Mutating a minibinder against a phage head-tail adapter protein

The target is a phage head-tail adapter protein, or possibly one domain of it: MALKAYRETLNDGFLQYGYKKTERSEEGKRIGEKFHEEGKLAYKVMSLRDSDYKVVGVLTTGLDVKVKTLYPPSFRKINKNKLKVLIDGIEYDVIKADHDSNKQYLFFYLQQAVKSRE

The starting minibinder: DEFERYYEDYLYQIKAMIKLLLKRYRANGGKFTEKDRRKMEDVREWNERLKRMRAKVLAERAAQNQ

Predicted structure:
Amino acid sequence: MALKAYRETLNDGFLQYGYKKTERSEEGKRIGEKFHEEGKLAYKVMSLRDSDYKVVGVLTTGLDVKVKTLYPPSFRKINKNKLKVLIDGIEYDVIKADHDSNKQYLFFYLQQAVKSRE
Amino acid sequence: DEFERYYEDYLYQIKAMIKLLLKRYRANGGKFTEKDRRKMEDVREWNERLKRMRAKVLAERAAQNQ
Repeated sequence: MALKAYRETLNDGFLQYGYKKTERSEEGKRIGEKFHEEGKLAYKVMSLRDSDYKVVGVLTTGLDVKVKTLYPPSFRKINKNKLKVLIDGIEYDVIKADHDSNKQYLFFYLQQAVKSRE
Repeated sequence: DEFERYYEDYLYQIKAMIKLLLKRYRANGGKFTEKDRRKMEDVREWNERLKRMRAKVLAERAAQNQ
């Protein structure tokens, strides 16, 4: 049985993470919202397990996707409140951001921010 | 250095993505799907971002060695 290579391949695509910020005029009038990217990461979609739903279920009932990415060094210092992720133009709220013990990989637990009726 | 490891891991992921996309291109009769064409564009953008980040770090290190 061959040993598995240590480095995982994260090739489902690239995601952006960051924040939505209110845009205002010089007079302070709200004119819209804009996504401000903090970073862009290669990712792999993870299978959702019952334990993932239990963790997220305590916080919310709407876990849609879990992704694995590299852990960028700058992620240690960012404000994780209201963090957003964009995948293929779809906006997700970050319910939880977790990492392995060595901070090699980052895991986003994501809920789609606005679901359209289909 | 933590940044160097991150840069090398990220470069590995870019190379793995290119390899996958080329494999699918050949399997798809020498054509990309629309999704894969967009992913190739994303890979090019990310490679340019990584080049700029690496250049910045190297310039900072050269300044420190003086």

Every structure here is computed rather than measured, as is every verdict on whether a mutation strengthens, weakens or maintains binding.

The first trial makes I14T and A16P in the binder's first helix. Ile14 has no stable contact with the target, while Ala16 rests against the target's Thr9. The pair is predicted to be harmful, so the starting design remains the reference, the design to beat. The variant cannot be placed reliably on the target. Proline lacks the backbone NH that a helix needs, making it a plausible cause, though I14T may contribute.

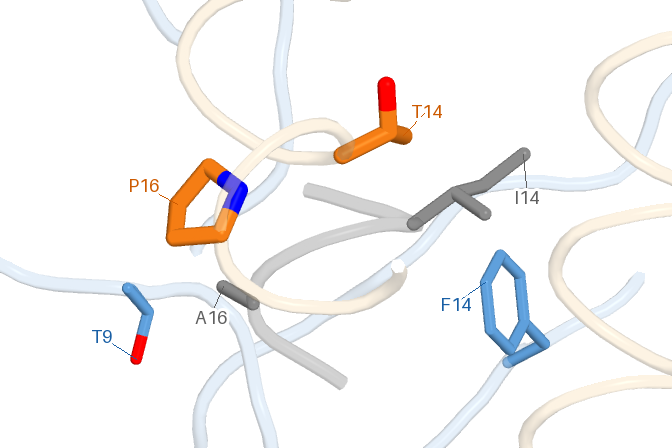
A16P and I14T near the target's Thr9 and Phe14, with old side chains in gray, new ones in orange and target residues in blue. Throughout, dashed lines are the polar contacts of just the one model drawn; the text goes by what most predictions agree on, which may be fewer bonds.

The second trial combines Y12N, V43L and W46Y. The binder's Tyr12 lies against the target's Arg7. On the second helix, Val43 touches the target's Phe14, and Trp46 covers both Phe14 and Leu41. The set is computed to be strongly unfavorable, and no trustworthy complex emerges. Shrinking two aromatic side chains while enlarging the valine may spoil the fit.

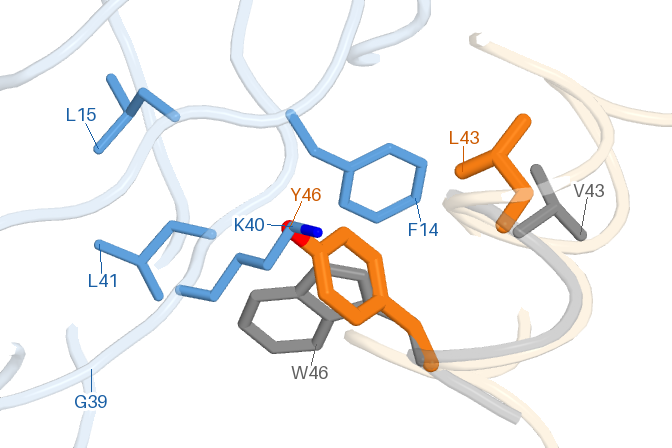
W46Y and V43L, laid onto the earlier design's pose, with the target's Phe14, Lys40 and Leu41.

Next come K23R and R38K, one on each binder helix, at positions with no lasting target contact. This variant comes out ahead in the prediction and becomes the reference. The new residues keep the positive charges and likewise form no stable contact, so the interface does not explain the gain.

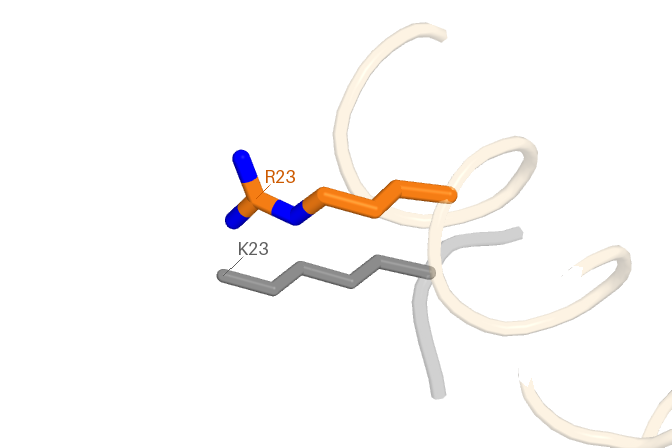
K23R, with no target residue close enough to be drawn.

The fourth trial is Q13E alone. The binder's Gln13 hydrogen-bonds to the backbone of the target's Glu8 and Leu10, and touches Leu10 and Leu70. The mutation is predicted to be helpful and is carried forward. Glu13 keeps the Leu10 contact and backbone bond, lets go of Glu8 and Leu70, and settles against Thr9. Glutamate has the reach of glutamine but carries a negative charge, which may suit a loop bearing the target's Arg7, although no salt bridge between them appears.

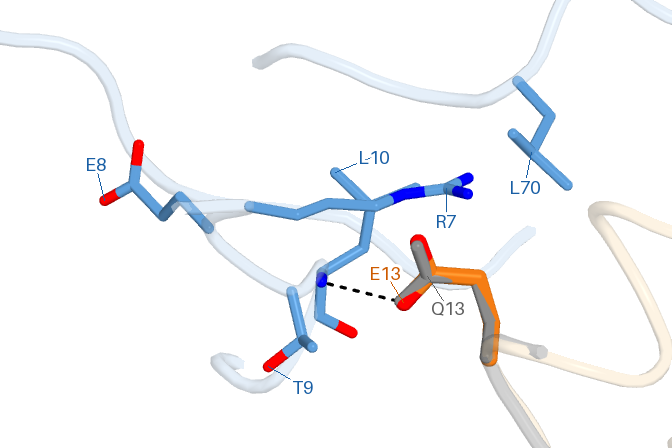
Q13E with the target's Arg7, Glu8, Thr9, Leu10 and Leu70.

The fifth trial brings together Y10T, E13D and R49F. The binder's Tyr10 only grazes the target's Leu70, and Glu13 holds Thr9 and Leu10. Arg49 lies along the target's Lys40 and forms a salt bridge with Glu37. The variant comes out far behind in the prediction. Thr10 still just brushes Leu70. Asp13 gains a salt bridge to Arg7 but loses Leu10, while Phe49 meets Gly39 and Lys40 but cannot pair with Glu37. The binder also loses contacts with the target's Gln104. Together these losses probably outweigh the new salt bridge.

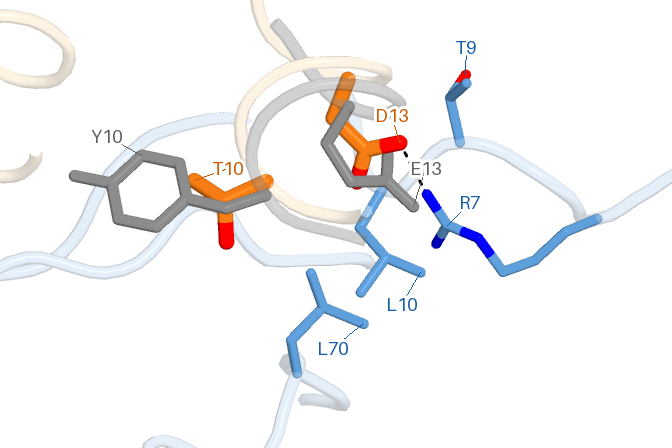
E13D and Y10T with the target's Arg7, Thr9, Leu10 and Leu70.

Y6R, Y10W and Y12A then replace three tyrosines on the first helix. Tyr6 nestles against the target's Leu70, Tyr71, Pro72 and Pro73, Tyr10 skims Leu70, and Tyr12 touches Arg7 and Thr9. The combination is predicted to be highly deleterious. With no dependable binding geometry to inspect, one can only suspect that arginine suits the largely nonpolar patch poorly, or that alanine leaves Arg7 uncovered.

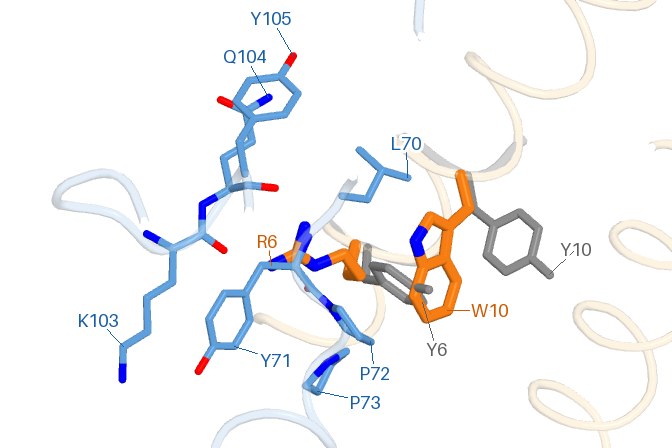
Y6R and Y10W, laid onto the earlier design's pose, beside the target's Leu70, Tyr71, Pro72 and Pro73.

The seventh trial, Y6F, removes only the hydroxyl from the binder ring that meets the target's Leu70 through Pro73. It is computed to be unfavorable. Phe6 touches the same residues, and the binder's Tyr10 moves against Leu70, but its Arg5 slips off the target's Gln104. The hydroxyl may help position this end of the helix, though no hydrogen bond from it is evident.

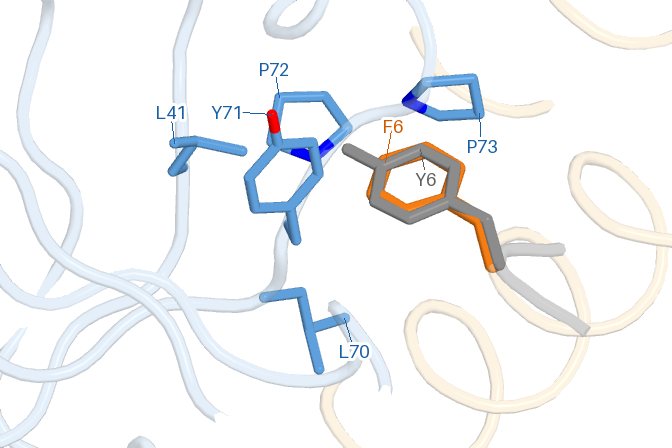
Y6F with the target's Leu70, Tyr71, Pro72 and Pro73.

The eighth trial makes M17F, K39R and E45D. The binder's Met17 touches the target's Asn11 and Phe14, Lys39 hovers at the edge of Asn11 through Phe14, and Glu45 forms a salt bridge with Lys40. The set is predicted to be beneficial, and all three mutations enter the reference. Phe17 keeps the methionine's partners, and Asp45 keeps the salt bridge. Arg39 hydrogen-bonds to the backbone of the target's Asp12 and rests on Gly13. Arginine's broad guanidinium group suits exposed backbone, so this is an attractive explanation, but the trial does not isolate it.

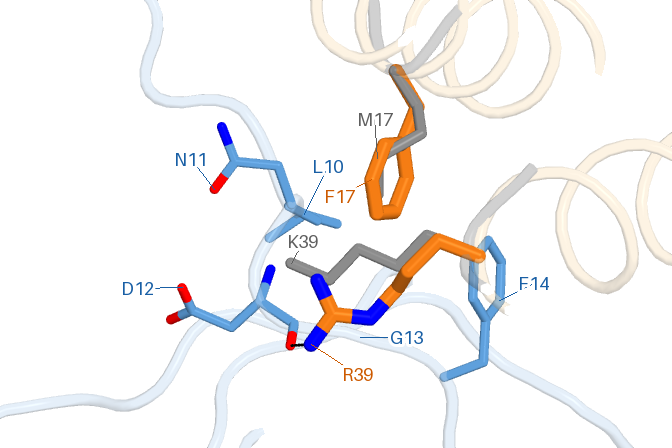
M17F and K39R with the target's Asn11, Asp12, Gly13 and Phe14.

E2D, E13Y and F17A follow. The binder's Glu2 touches the target's Pro73 and pairs with Arg76, Glu13 holds Thr9 and Leu10, and Phe17 covers Asn11 and Phe14. These mutations are predicted to be very harmful, and the model finds no convincing placement. A shorter acid, a bulky ring against the loop and the loss of a large hydrophobic group could each be responsible.

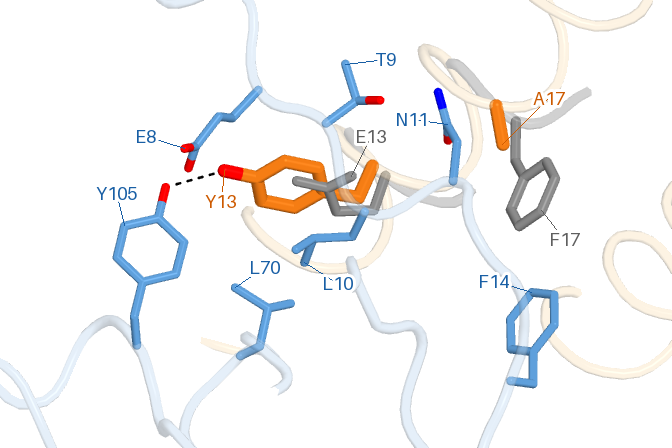
E13Y and F17A with the target's Thr9, Leu10, Asn11 and Phe14.

The tenth trial combines E2W, F3W and W46Y. The binder's Glu2 has its salt bridge to the target's Arg76, and Phe3 lightly brushes Pro73. Trp46 spans the target's Phe14, Lys40, Leu41 and Ala42, with a hydrogen bond to the Lys40 backbone. The variant comes out behind in the prediction. Trp2 spreads over Tyr71, Pro73, Arg76 and Lys103, and Trp3 reaches Pro73, but the salt bridge is gone. Tyr46 leaves Lys40 and bonds to the Ala42 backbone instead. The extra aromatic surface apparently fails to repay the lost polar interactions.

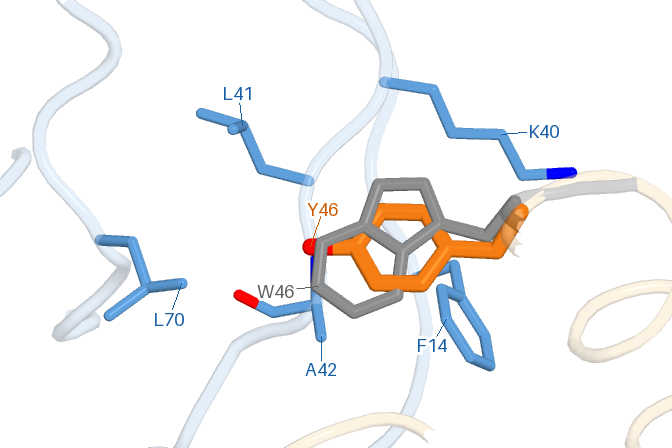
W46Y with the target's Phe14, Lys40, Leu41 and Ala42.

F17L stands alone in the eleventh trial, replacing the binder ring that lies against the target's Asn11 and Phe14. It is predicted to be neutral, and the reference keeps Phe17. Leu17 reaches the same partners, while the binder's Arg39 shifts its backbone bond from Asp12 to Asn11 and touches Phe14. This suggests that a sizable hydrophobic side chain is enough here, aromatic or not.

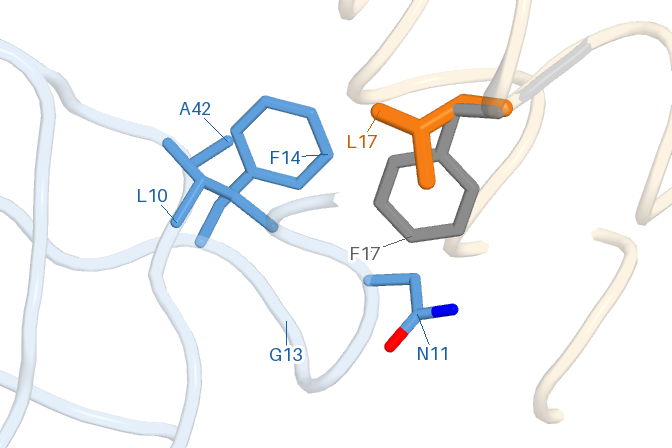
F17L with the target's Asn11, Gly13 and Phe14.

The twelfth trial, E13R, reverses the charge of the binder residue that touches the target's Thr9 and Leu10 and bonds to the Leu10 backbone. It is computed to be strongly unfavorable. Arg13 hydrogen-bonds to the Glu8 backbone and Tyr105 and touches Leu10 and Leu70, but gives up Thr9 and the Leu10 bond. Elsewhere, the binder's Ala16 leaves Thr9 and Arg39 leaves Gly13. A long, positive side chain near the target's Arg7 may push the binder out of its preferred position.

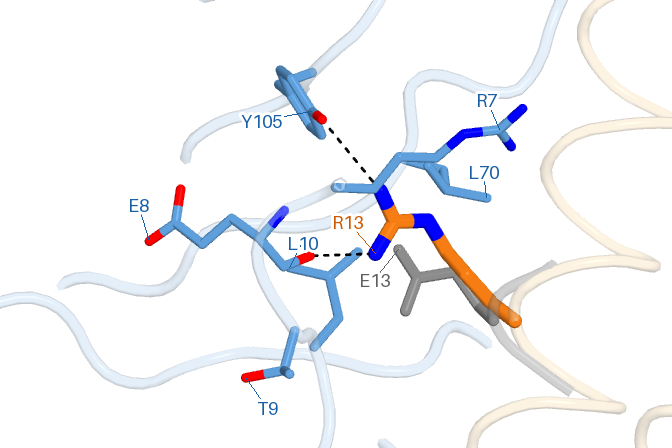
E13R with the target's Arg7, Glu8, Leu10, Leu70 and Tyr105.

Next are D9E, Y12L and E13D. The binder's Asp9 pairs with the target's Arg7, touches Leu70 and hydrogen-bonds to Gln104. Tyr12 leans on Arg7, and Glu13 holds Thr9 and Leu10. The trio is predicted to be markedly deleterious. All three new residues engage Arg7, both acids through salt bridges, but the bonds to Gln104 and the Leu10 backbone disappear. The binder's Trp46 also loses its packing against Lys40 and Leu41. The lengths of these acids may matter as much as their charge.

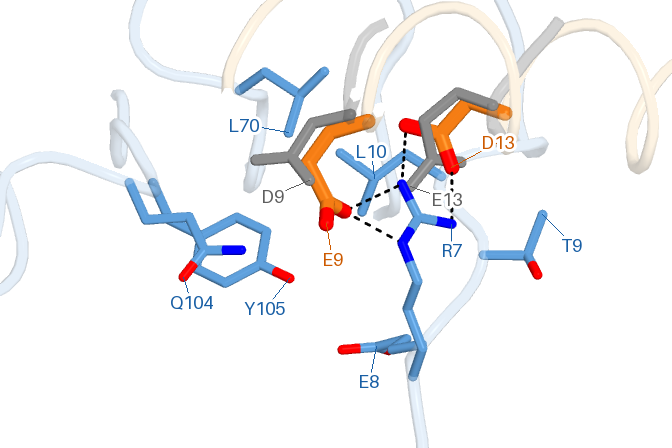
E13D and D9E with the target's Arg7, Leu10, Leu70 and Gln104.

The fourteenth trial makes F17V, V43A and R49K. The binder's Phe17 and Val43 both touch the target's Phe14, with Phe17 also reaching Asn11, while Arg49 pairs with Glu37 beside Lys40. The variant comes out far behind in the prediction and has no reliable docked structure. Trimming two neighbors of Phe14 probably leaves it poorly covered, although the lysine may also cost something.

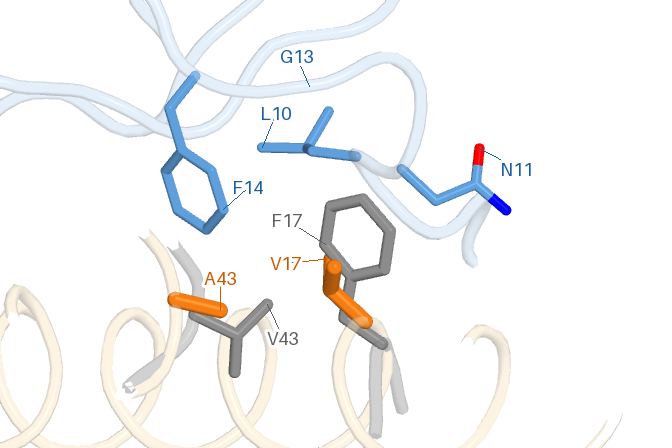
F17V and V43A with the target's Asn11, Gly13 and Phe14.

R5A and F17Y come next. The binder's Arg5 hydrogen-bonds to the backbone of the target's Asn102 and Lys103 and lies against Gln104, while Phe17 meets Asn11 and Phe14. The pair is predicted to be very harmful. Ala5 makes no lasting contact, and the binder's Asp9 also loses its bond to Gln104. Tyr17 keeps the old partners and adds Gly13, which the binder's Arg39 no longer rests on. Releasing the Gln104 loop is a likely cause, but the added hydroxyl could share the blame.

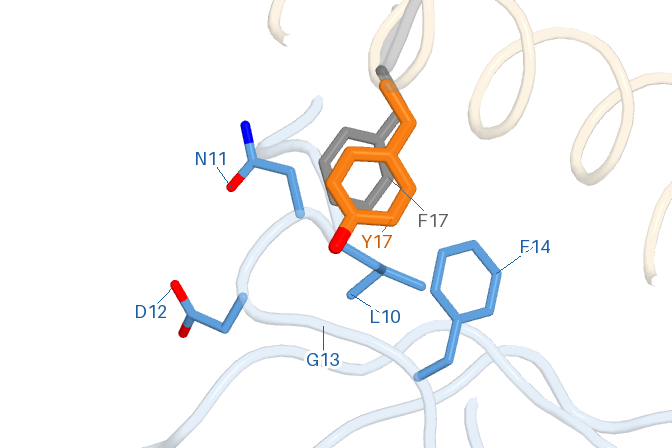
F17Y with the target's Asn11, Gly13 and Phe14.

The sixteenth trial combines F17H, D42V and W46V, all at binder positions touching the target's Phe14. Phe17 also meets Asn11, Asp42 forms a salt bridge with Lys40, and Trp46 covers Lys40 through Ala42. The set is computed to be highly unfavorable. His17 and the binder's Tyr10 gain hydrogen bonds to the target backbone. However, Val42 cannot make the salt bridge, and Val46 loses Leu41, Ala42 and the Lys40 backbone bond. The second helix's reduced grip plausibly outweighs the gains.

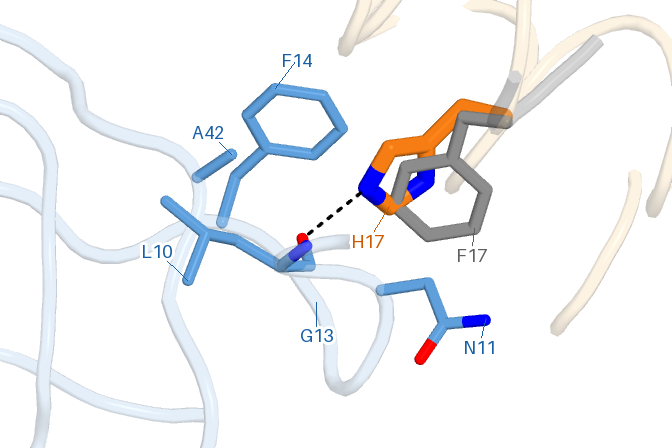
F17H with the target's Leu10, Asn11, Gly13 and Phe14.

The seventeenth trial makes E13D, F17H and D45P. The binder's Glu13 holds the target's Thr9 and Leu10, Phe17 covers Asn11 and Phe14, and Asp45 pairs with Lys40. The mutations are predicted to be severely deleterious, leaving the binder's position uncertain. Proline removes the charge and may kink the second helix. Asp13 and His17 have also appeared only in losing variants, though never alone.

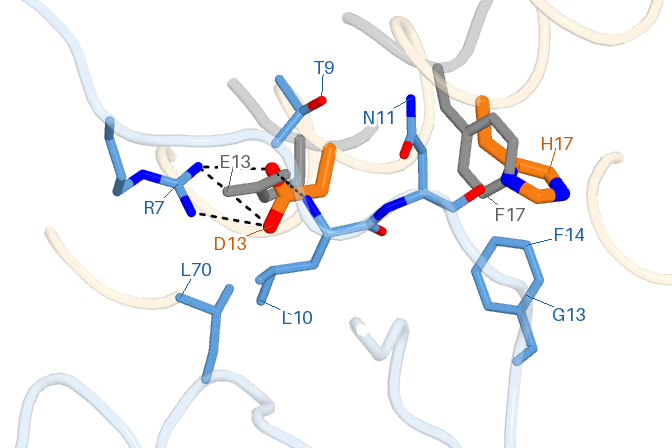
E13D and F17H with the target's Thr9, Leu10, Asn11 and Phe14.

The best design is therefore the one from the eighth trial, carrying Q13E, M17F, K23R, R38K, K39R and E45D. It comes out far ahead of the start in the prediction, with a confidently modelled interface.

Its sequence: DEFERYYEDYLYEIKAFIKLLLRRYRANGGKFTEKDRKRMEDVRDWNERLKRMRAKVLAERAAQNQ

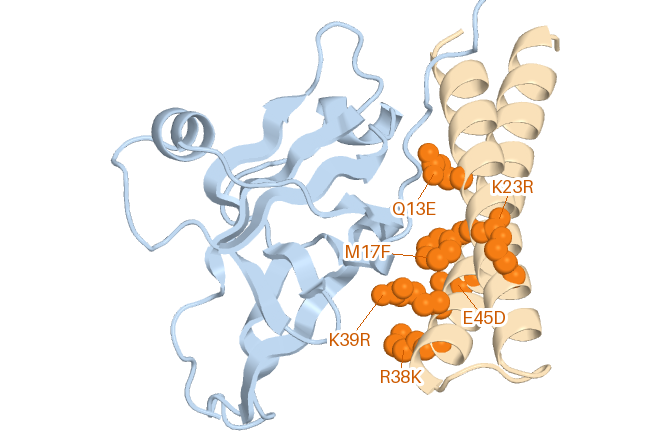
The final complex, with the target in pale blue, the binder in pale orange and side chains that differ from the start as orange spheres.

On the binder's first helix, the predictions favor tyrosine at position 6, against the target's Leu70 through Pro73, and glutamate at 13, against Thr9 and Leu10. Position 17, beside the target's Phe14, takes a sizable hydrophobic residue, either phenylalanine or leucine. These preferences have the clearest support because they come from single mutations.

Evidence from combined mutations is less direct. It favors keeping the binder's Val43 and Trp46 around the target's Phe14, and Tyr12 against Arg7. It also favors acids at binder positions 2, 9, 42 and 45, facing the target's Arg76, Arg7 and Lys40. Arginine appears suited to positions 5 and 39, where it bonds to target backbone, and to 49, opposite Glu37.

The predictions argue against a positive charge at binder position 13 and against removing the hydroxyl at 6. More tentatively, they disfavor prolines within the helices, small side chains around the target's Phe14, and trading established salt bridges or backbone hydrogen bonds for new contacts elsewhere.